Designing a minibinder against a threonine synthase N-terminal domain-containing protein

The target is a threonine synthase N-terminal domain-containing protein from Pseudomonadota.

Target sequence: MKFVSTRGRAPSLSFADTILTGLASDGGLYVPESLPQFSRDDIAAMVGMDYEQLAFTIIRPFVGGT

Starting binder, the initial reference: SSSRRLSLLIFIFALESGDSPLHIAARVPYYDDDDDDRANVGLVFYSPDASEDDLRAALRSVLSRAGDDDDIDRAVDEAVRVIRR

All structures and binding outcomes here are computed predictions, and none has been measured.

What does S20R do in the binder's second strand? Predicted binding is about the same, so the reference stays. Neither serine nor arginine keeps a stable contact with the target, and a new salt bridge from binder D37 to target R40 brings no net benefit.

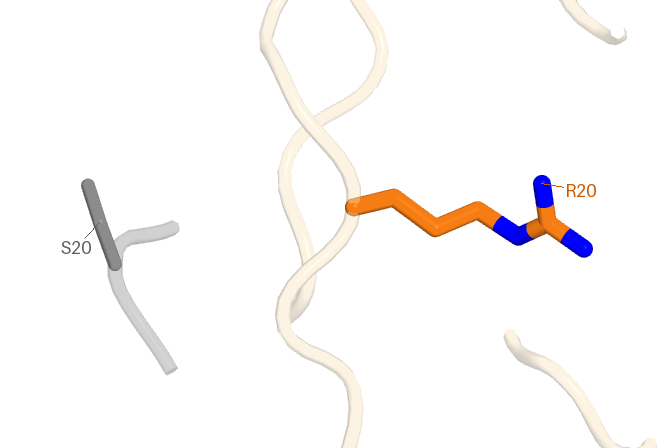
S20R, with the old binder overlaid on the new pose, the old side chain gray and the new orange; target residues, blue in close-ups, are too distant to appear. These views use one predicted model apiece and draw its polar contacts as dashes; the text follows the consensus of the predictions, so the two can differ.

What about H23I, on the same strand? This design is a better predicted binder and becomes the reference. Neither side chain steadily engages the target, so the benefit may be indirect: binder F13 leaves target F15 to settle against target Y51 and A55.

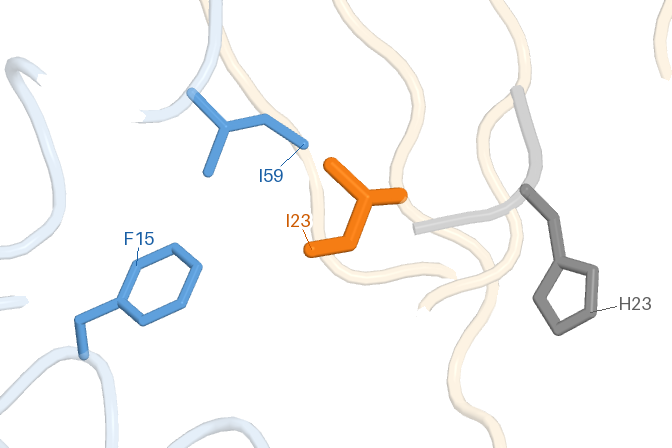
H23I near target F15 and I59, with the old binder overlaid on the new pose.

How does S20R fare with I23 in place? Predicted binding is again essentially unchanged, and the substitution is not kept. Arginine now makes a hydrogen bond that serine lacked, to the backbone of target I19, but with no evident advantage.

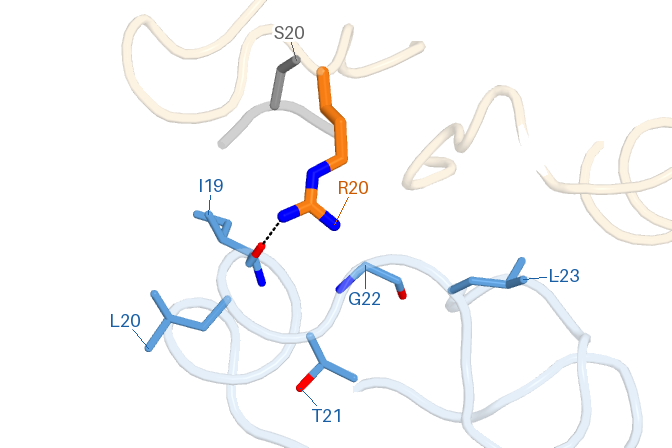
S20R beside target I19, L20, T21, G22 and L23.

What happens with S20R/R27V/A58G? The result is a better predicted binder, and all three substitutions carry forward. In the binder's first helix, A58 rested against target L29, whereas glycine only grazes target T6 and V31. Binder R20 brushes target T21, and position 27 stays unengaged. Elsewhere, binder L22 gains packing with target I19, and binder V62 with target L35. These nonpolar contacts may explain the gain, but no single substitution can be credited.

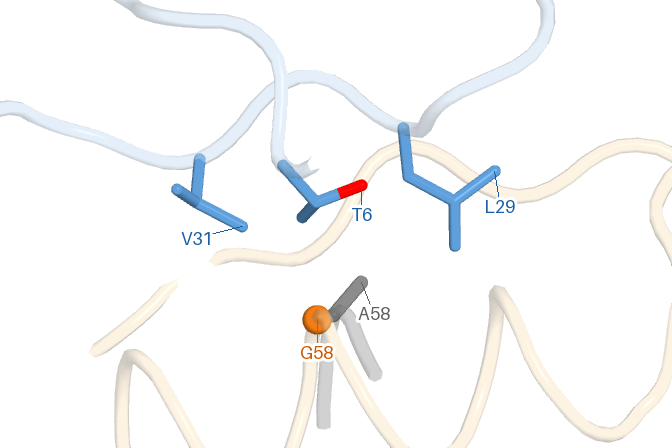
A58G with target T6, L29 and V31.

Does L43M/D69E change anything? It gives a comparable predicted binder, leaving the reference in place. In the binder's third strand, methionine keeps leucine's contact with target F62 and also reaches target P32, suggesting that a long, flexible nonpolar side chain is tolerated. Binder position 69 has no lasting contact in either form.

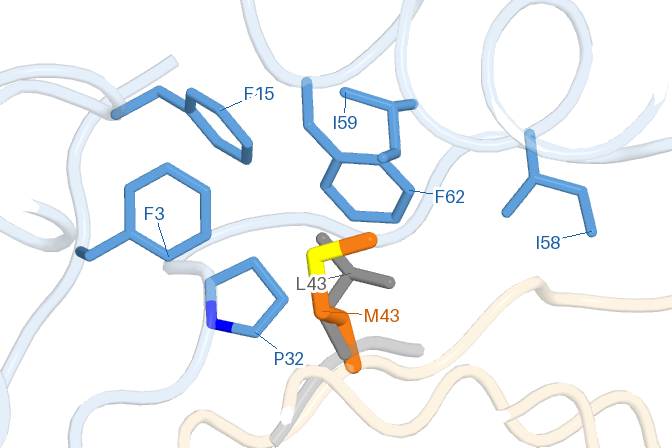
L43M among target F3, F15, P32, I58, I59 and F62.

What comes of R20F/V41Y/L55W? This is a far poorer predicted binder and is discarded. In the reference, binder V41 forms a backbone hydrogen bond with target P36 and nestles against target F38 and F62. Binder L55 lies on target L29, while binder R20 skims target T21. The variant cannot be placed reliably, so its contacts are unknown. Bulky rings may crowd sites suited to smaller side chains.

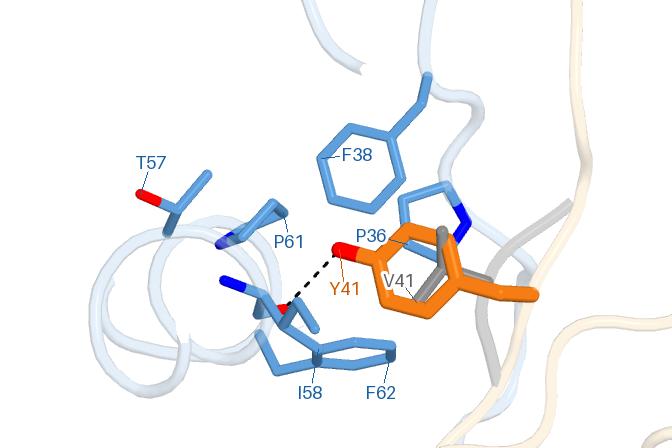
V41Y with target P36, F38, P61 and F62.

How does I24W/A26M/R38F compare? It is a poorer predicted binder and is dropped. Binder I24 lightly touched target F15 and I59, and binder A26 target I58, yet their larger replacements hold no stable contact. Binder position 38 still lies against target Q37. Target I19 loses binder L22 and gains binder I23. The added hydrophobic bulk apparently finds no pocket to fill.

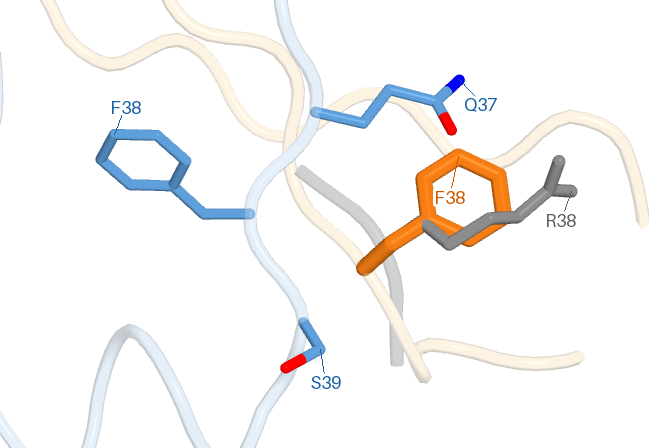
R38F beside target Q37, F38 and S39.

What is the effect of F13E, in the first strand? The design is a poorer predicted binder, so phenylalanine stays. Its ring packed against target Y51, L54, A55, I58 and I59, while glutamate only skims target Y51, A55 and I59. A charged side chain probably suits this greasy helical face badly, and contacts gained elsewhere do not compensate.

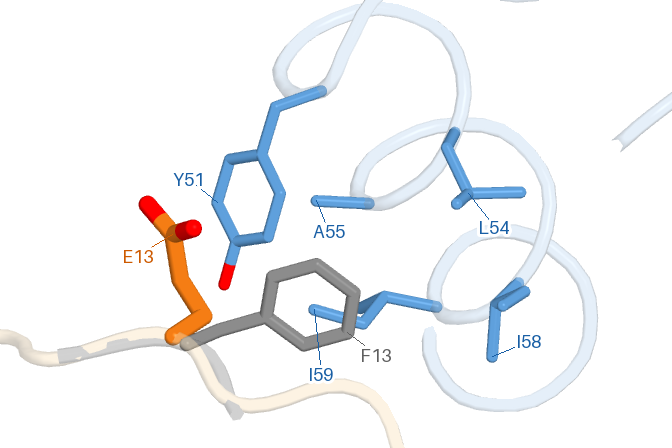
F13E facing target Y51, L54, A55, I58 and I59.

Where does L43V/D54N lead? It yields a poorer predicted binder, and the reference stands. Valine retains the contact with target F62 and adds target P32. Asparagine trades aspartate's salt bridge to target R7 for hydrogen bonds to that arginine and the backbone of target G27. Binder F45 also loses its backbone hydrogen bond with target Y30. Lost charge pairing and disturbed strand pairing could both contribute.

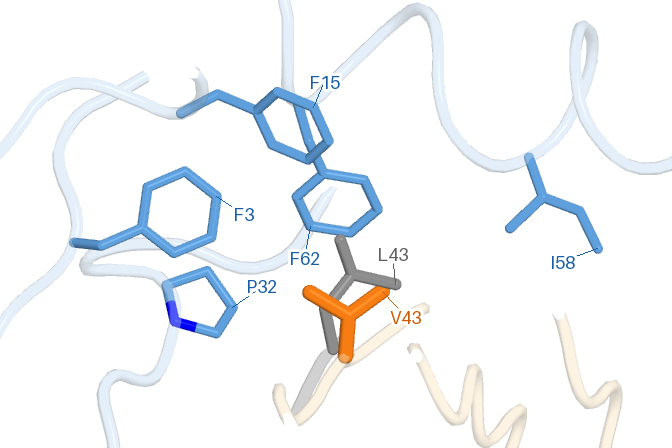
L43V among target F3, F15, P32, I58 and F62.

What follows from R38Q/F45T/R65D? The combination is a poorer predicted binder and is set aside. Binder F45 lay against target F3, F15, T18 and Y30. Threonine preserves the backbone pairing with target Y30 but packs only against target T18. Binder position 65 loses its contact with target L35, while position 38 keeps target Q37. Lost aromatic packing is a plausible cause, though it is not tested alone.

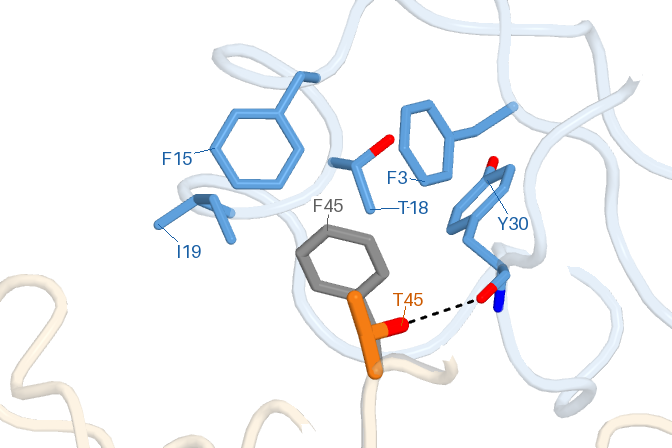
F45T with target F3, F15, T18, I19 and Y30.

How does P29I/A57E turn out? It makes a better predicted binder, which becomes the reference. Binder A57 scarcely reached target T6, whereas glutamate packs against it, hydrogen-bonds to it and forms a salt bridge with target R7. Binder position 29 has no steady partner before or after. The charge match likely helps, but the substitutions come together and other contacts shift too, including a new backbone hydrogen bond from binder I12 to target Y51.

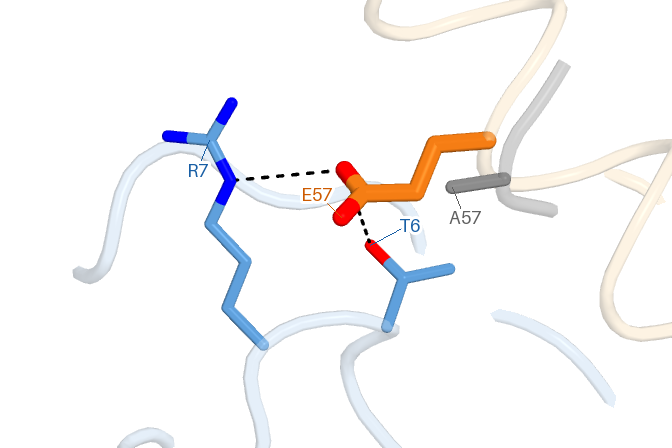
A57E beside target T6 and R7.

What does L43V do by itself? It gives a poorer predicted binder, so leucine remains. Both side chains touch target F3 and F62, but valine exchanges target I59 for P32. Binder I12 loses its hydrogen bond to target Y51, and binder L22 and F45 lose packing with target I19 and Y30, respectively. Since methionine appeared tolerated, valine's shorter, beta-branched shape may seat the sheet less well.

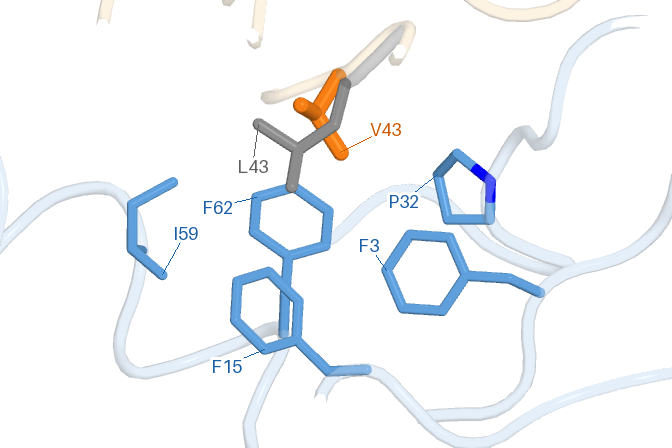
L43V with target F3, F15, P32, I59 and F62.

And F11M/F13I/V44I? This design is a far poorer predicted binder and goes no further. Binder position 11 shifts from target L54 and I58 to target Y51, L54 and A55. Binder position 13 keeps target A55 and I59 but loses Y51, and position 44 stays on target L29. Removing both rings may leave the target helix less snugly covered, although the contacts do not fully explain so large a drop.

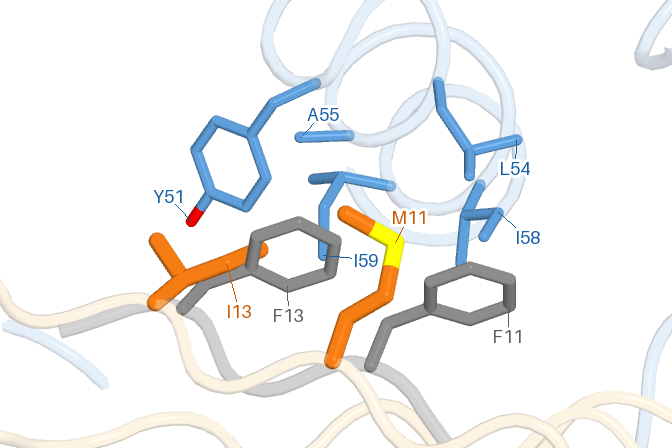
F11M and F13I facing target Y51, L54, A55, I58 and I59.

What does F11Y bring? The design is a better predicted binder and takes over as the reference. Tyrosine preserves the ring's packing against target L54 and I58 and extends to target M46. Binder F13 regains target I58, and the backbone hydrogen bond to target Y51 passes from binder I12 to A14. A slightly longer aromatic side chain may settle this strand more favorably.

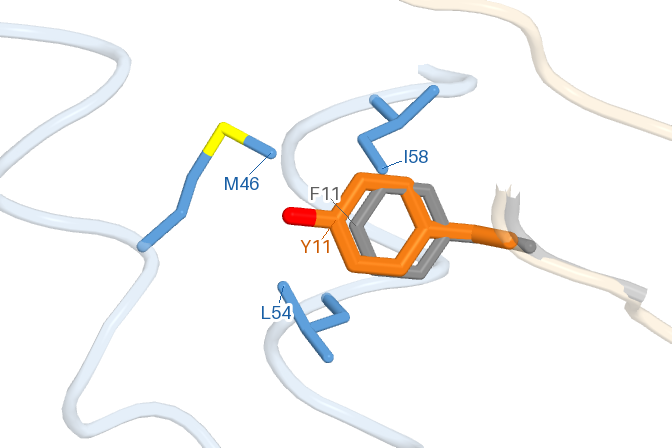
F11Y with target M46, L54 and I58.

How does the binder respond to Y30F/R38M/V44Y? It becomes a far poorer predicted binder, and nothing is retained. Previously, binder Y30 leaned on target R40, binder R38 hydrogen-bonded to target Q37, and binder V44 touched target L29. No trustworthy arrangement emerges for the variant, so lost polar groups or crowding by the new tyrosine are only possible explanations.

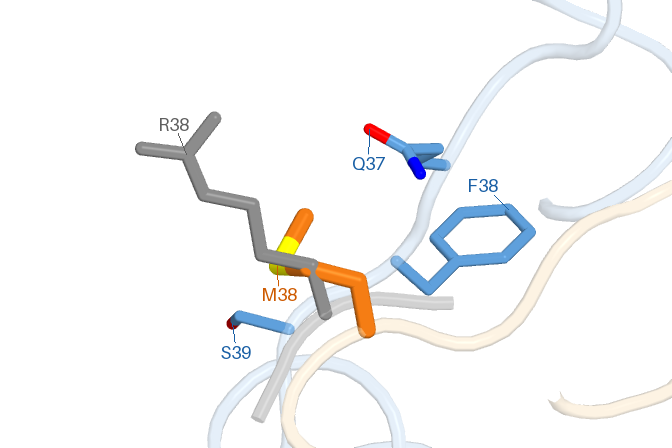
R38M beside target Q37, F38 and S39.

What results from L22G/Y31I/A66G? It is a far poorer predicted binder, so the reference holds. Binder L22 had packed against target I19 and G22, binder Y31 made a backbone hydrogen bond to target R40, and binder A66 grazed target L35. The new placement is too uncertain to read contacts from. Glycine removes packing surface and loosens strands and helices, so the binder's own fold may suffer.

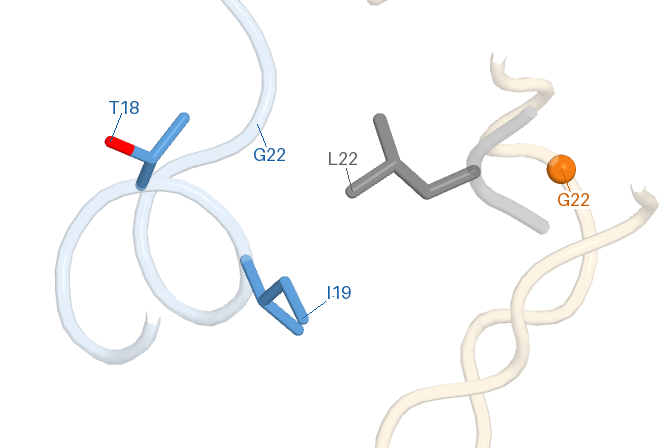
L22G near target T18, I19 and G22, with the variant overlaid on the earlier pose.

What difference does E52D/G67L make? It produces a better predicted binder, and both substitutions are kept. Neither position has a stable target contact before or after. Binder Y30 gains target I43 and binder V62 regains target L35, while binder R38 loses its hydrogen bond to target Q37. The effect seems indirect, and the contacts leave its cause unclear.

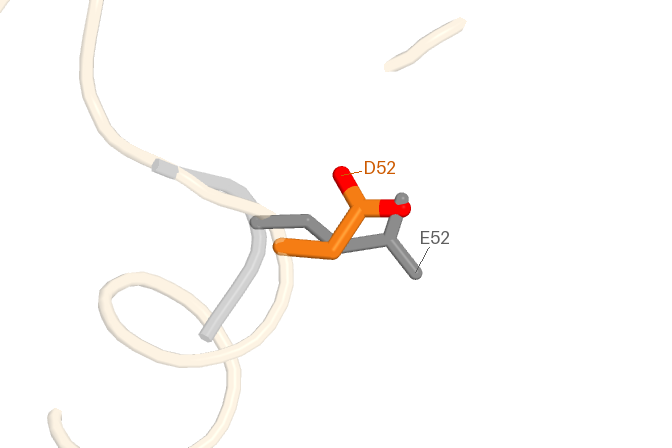
E52D, with no target residue near enough to draw.

Which design is best overall? This last one, carrying F11Y/S20R/H23I/R27V/P29I/E52D/A57E/A58G/G67L, is a far better predicted binder than the start and has a confidently modelled interface.

Final binder: SSSRRLSLLIYIFALESGDRPLIIAAVVIYYDDDDDDRANVGLVFYSPDASDDDLREGLRSVLSRALDDDDIDRAVDEAVRVIRR

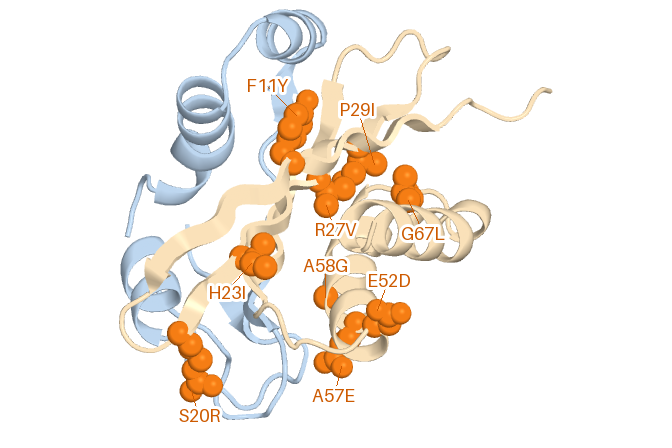
The final complex, with the target pale blue, the binder pale orange and side chains that differ from the start as orange spheres.

What does this target want from a binder? The predictions favor a hydrophobic sheet whose third strand pairs, through binder A39, V41 and F45, with the backbone of target F38, P36 and Y30. They favor aromatic rings at binder 11 and 13, with tyrosine at 11, against the target helix spanning Y51 to I59. Leucine, or perhaps methionine, suits binder 43 beside target F62. Evidence from combined substitutions also supports phenylalanine at binder 45, against target F3 and F15, and acidic side chains at binder 54 and 57, beside target R7.

The predictions disfavor glutamate at binder 13 and valine at 43. Less certainly, because these changes came in groups, they argue against bulky rings at binder 24, 41, 44 and 55, and against glycine at binder 22 and 66.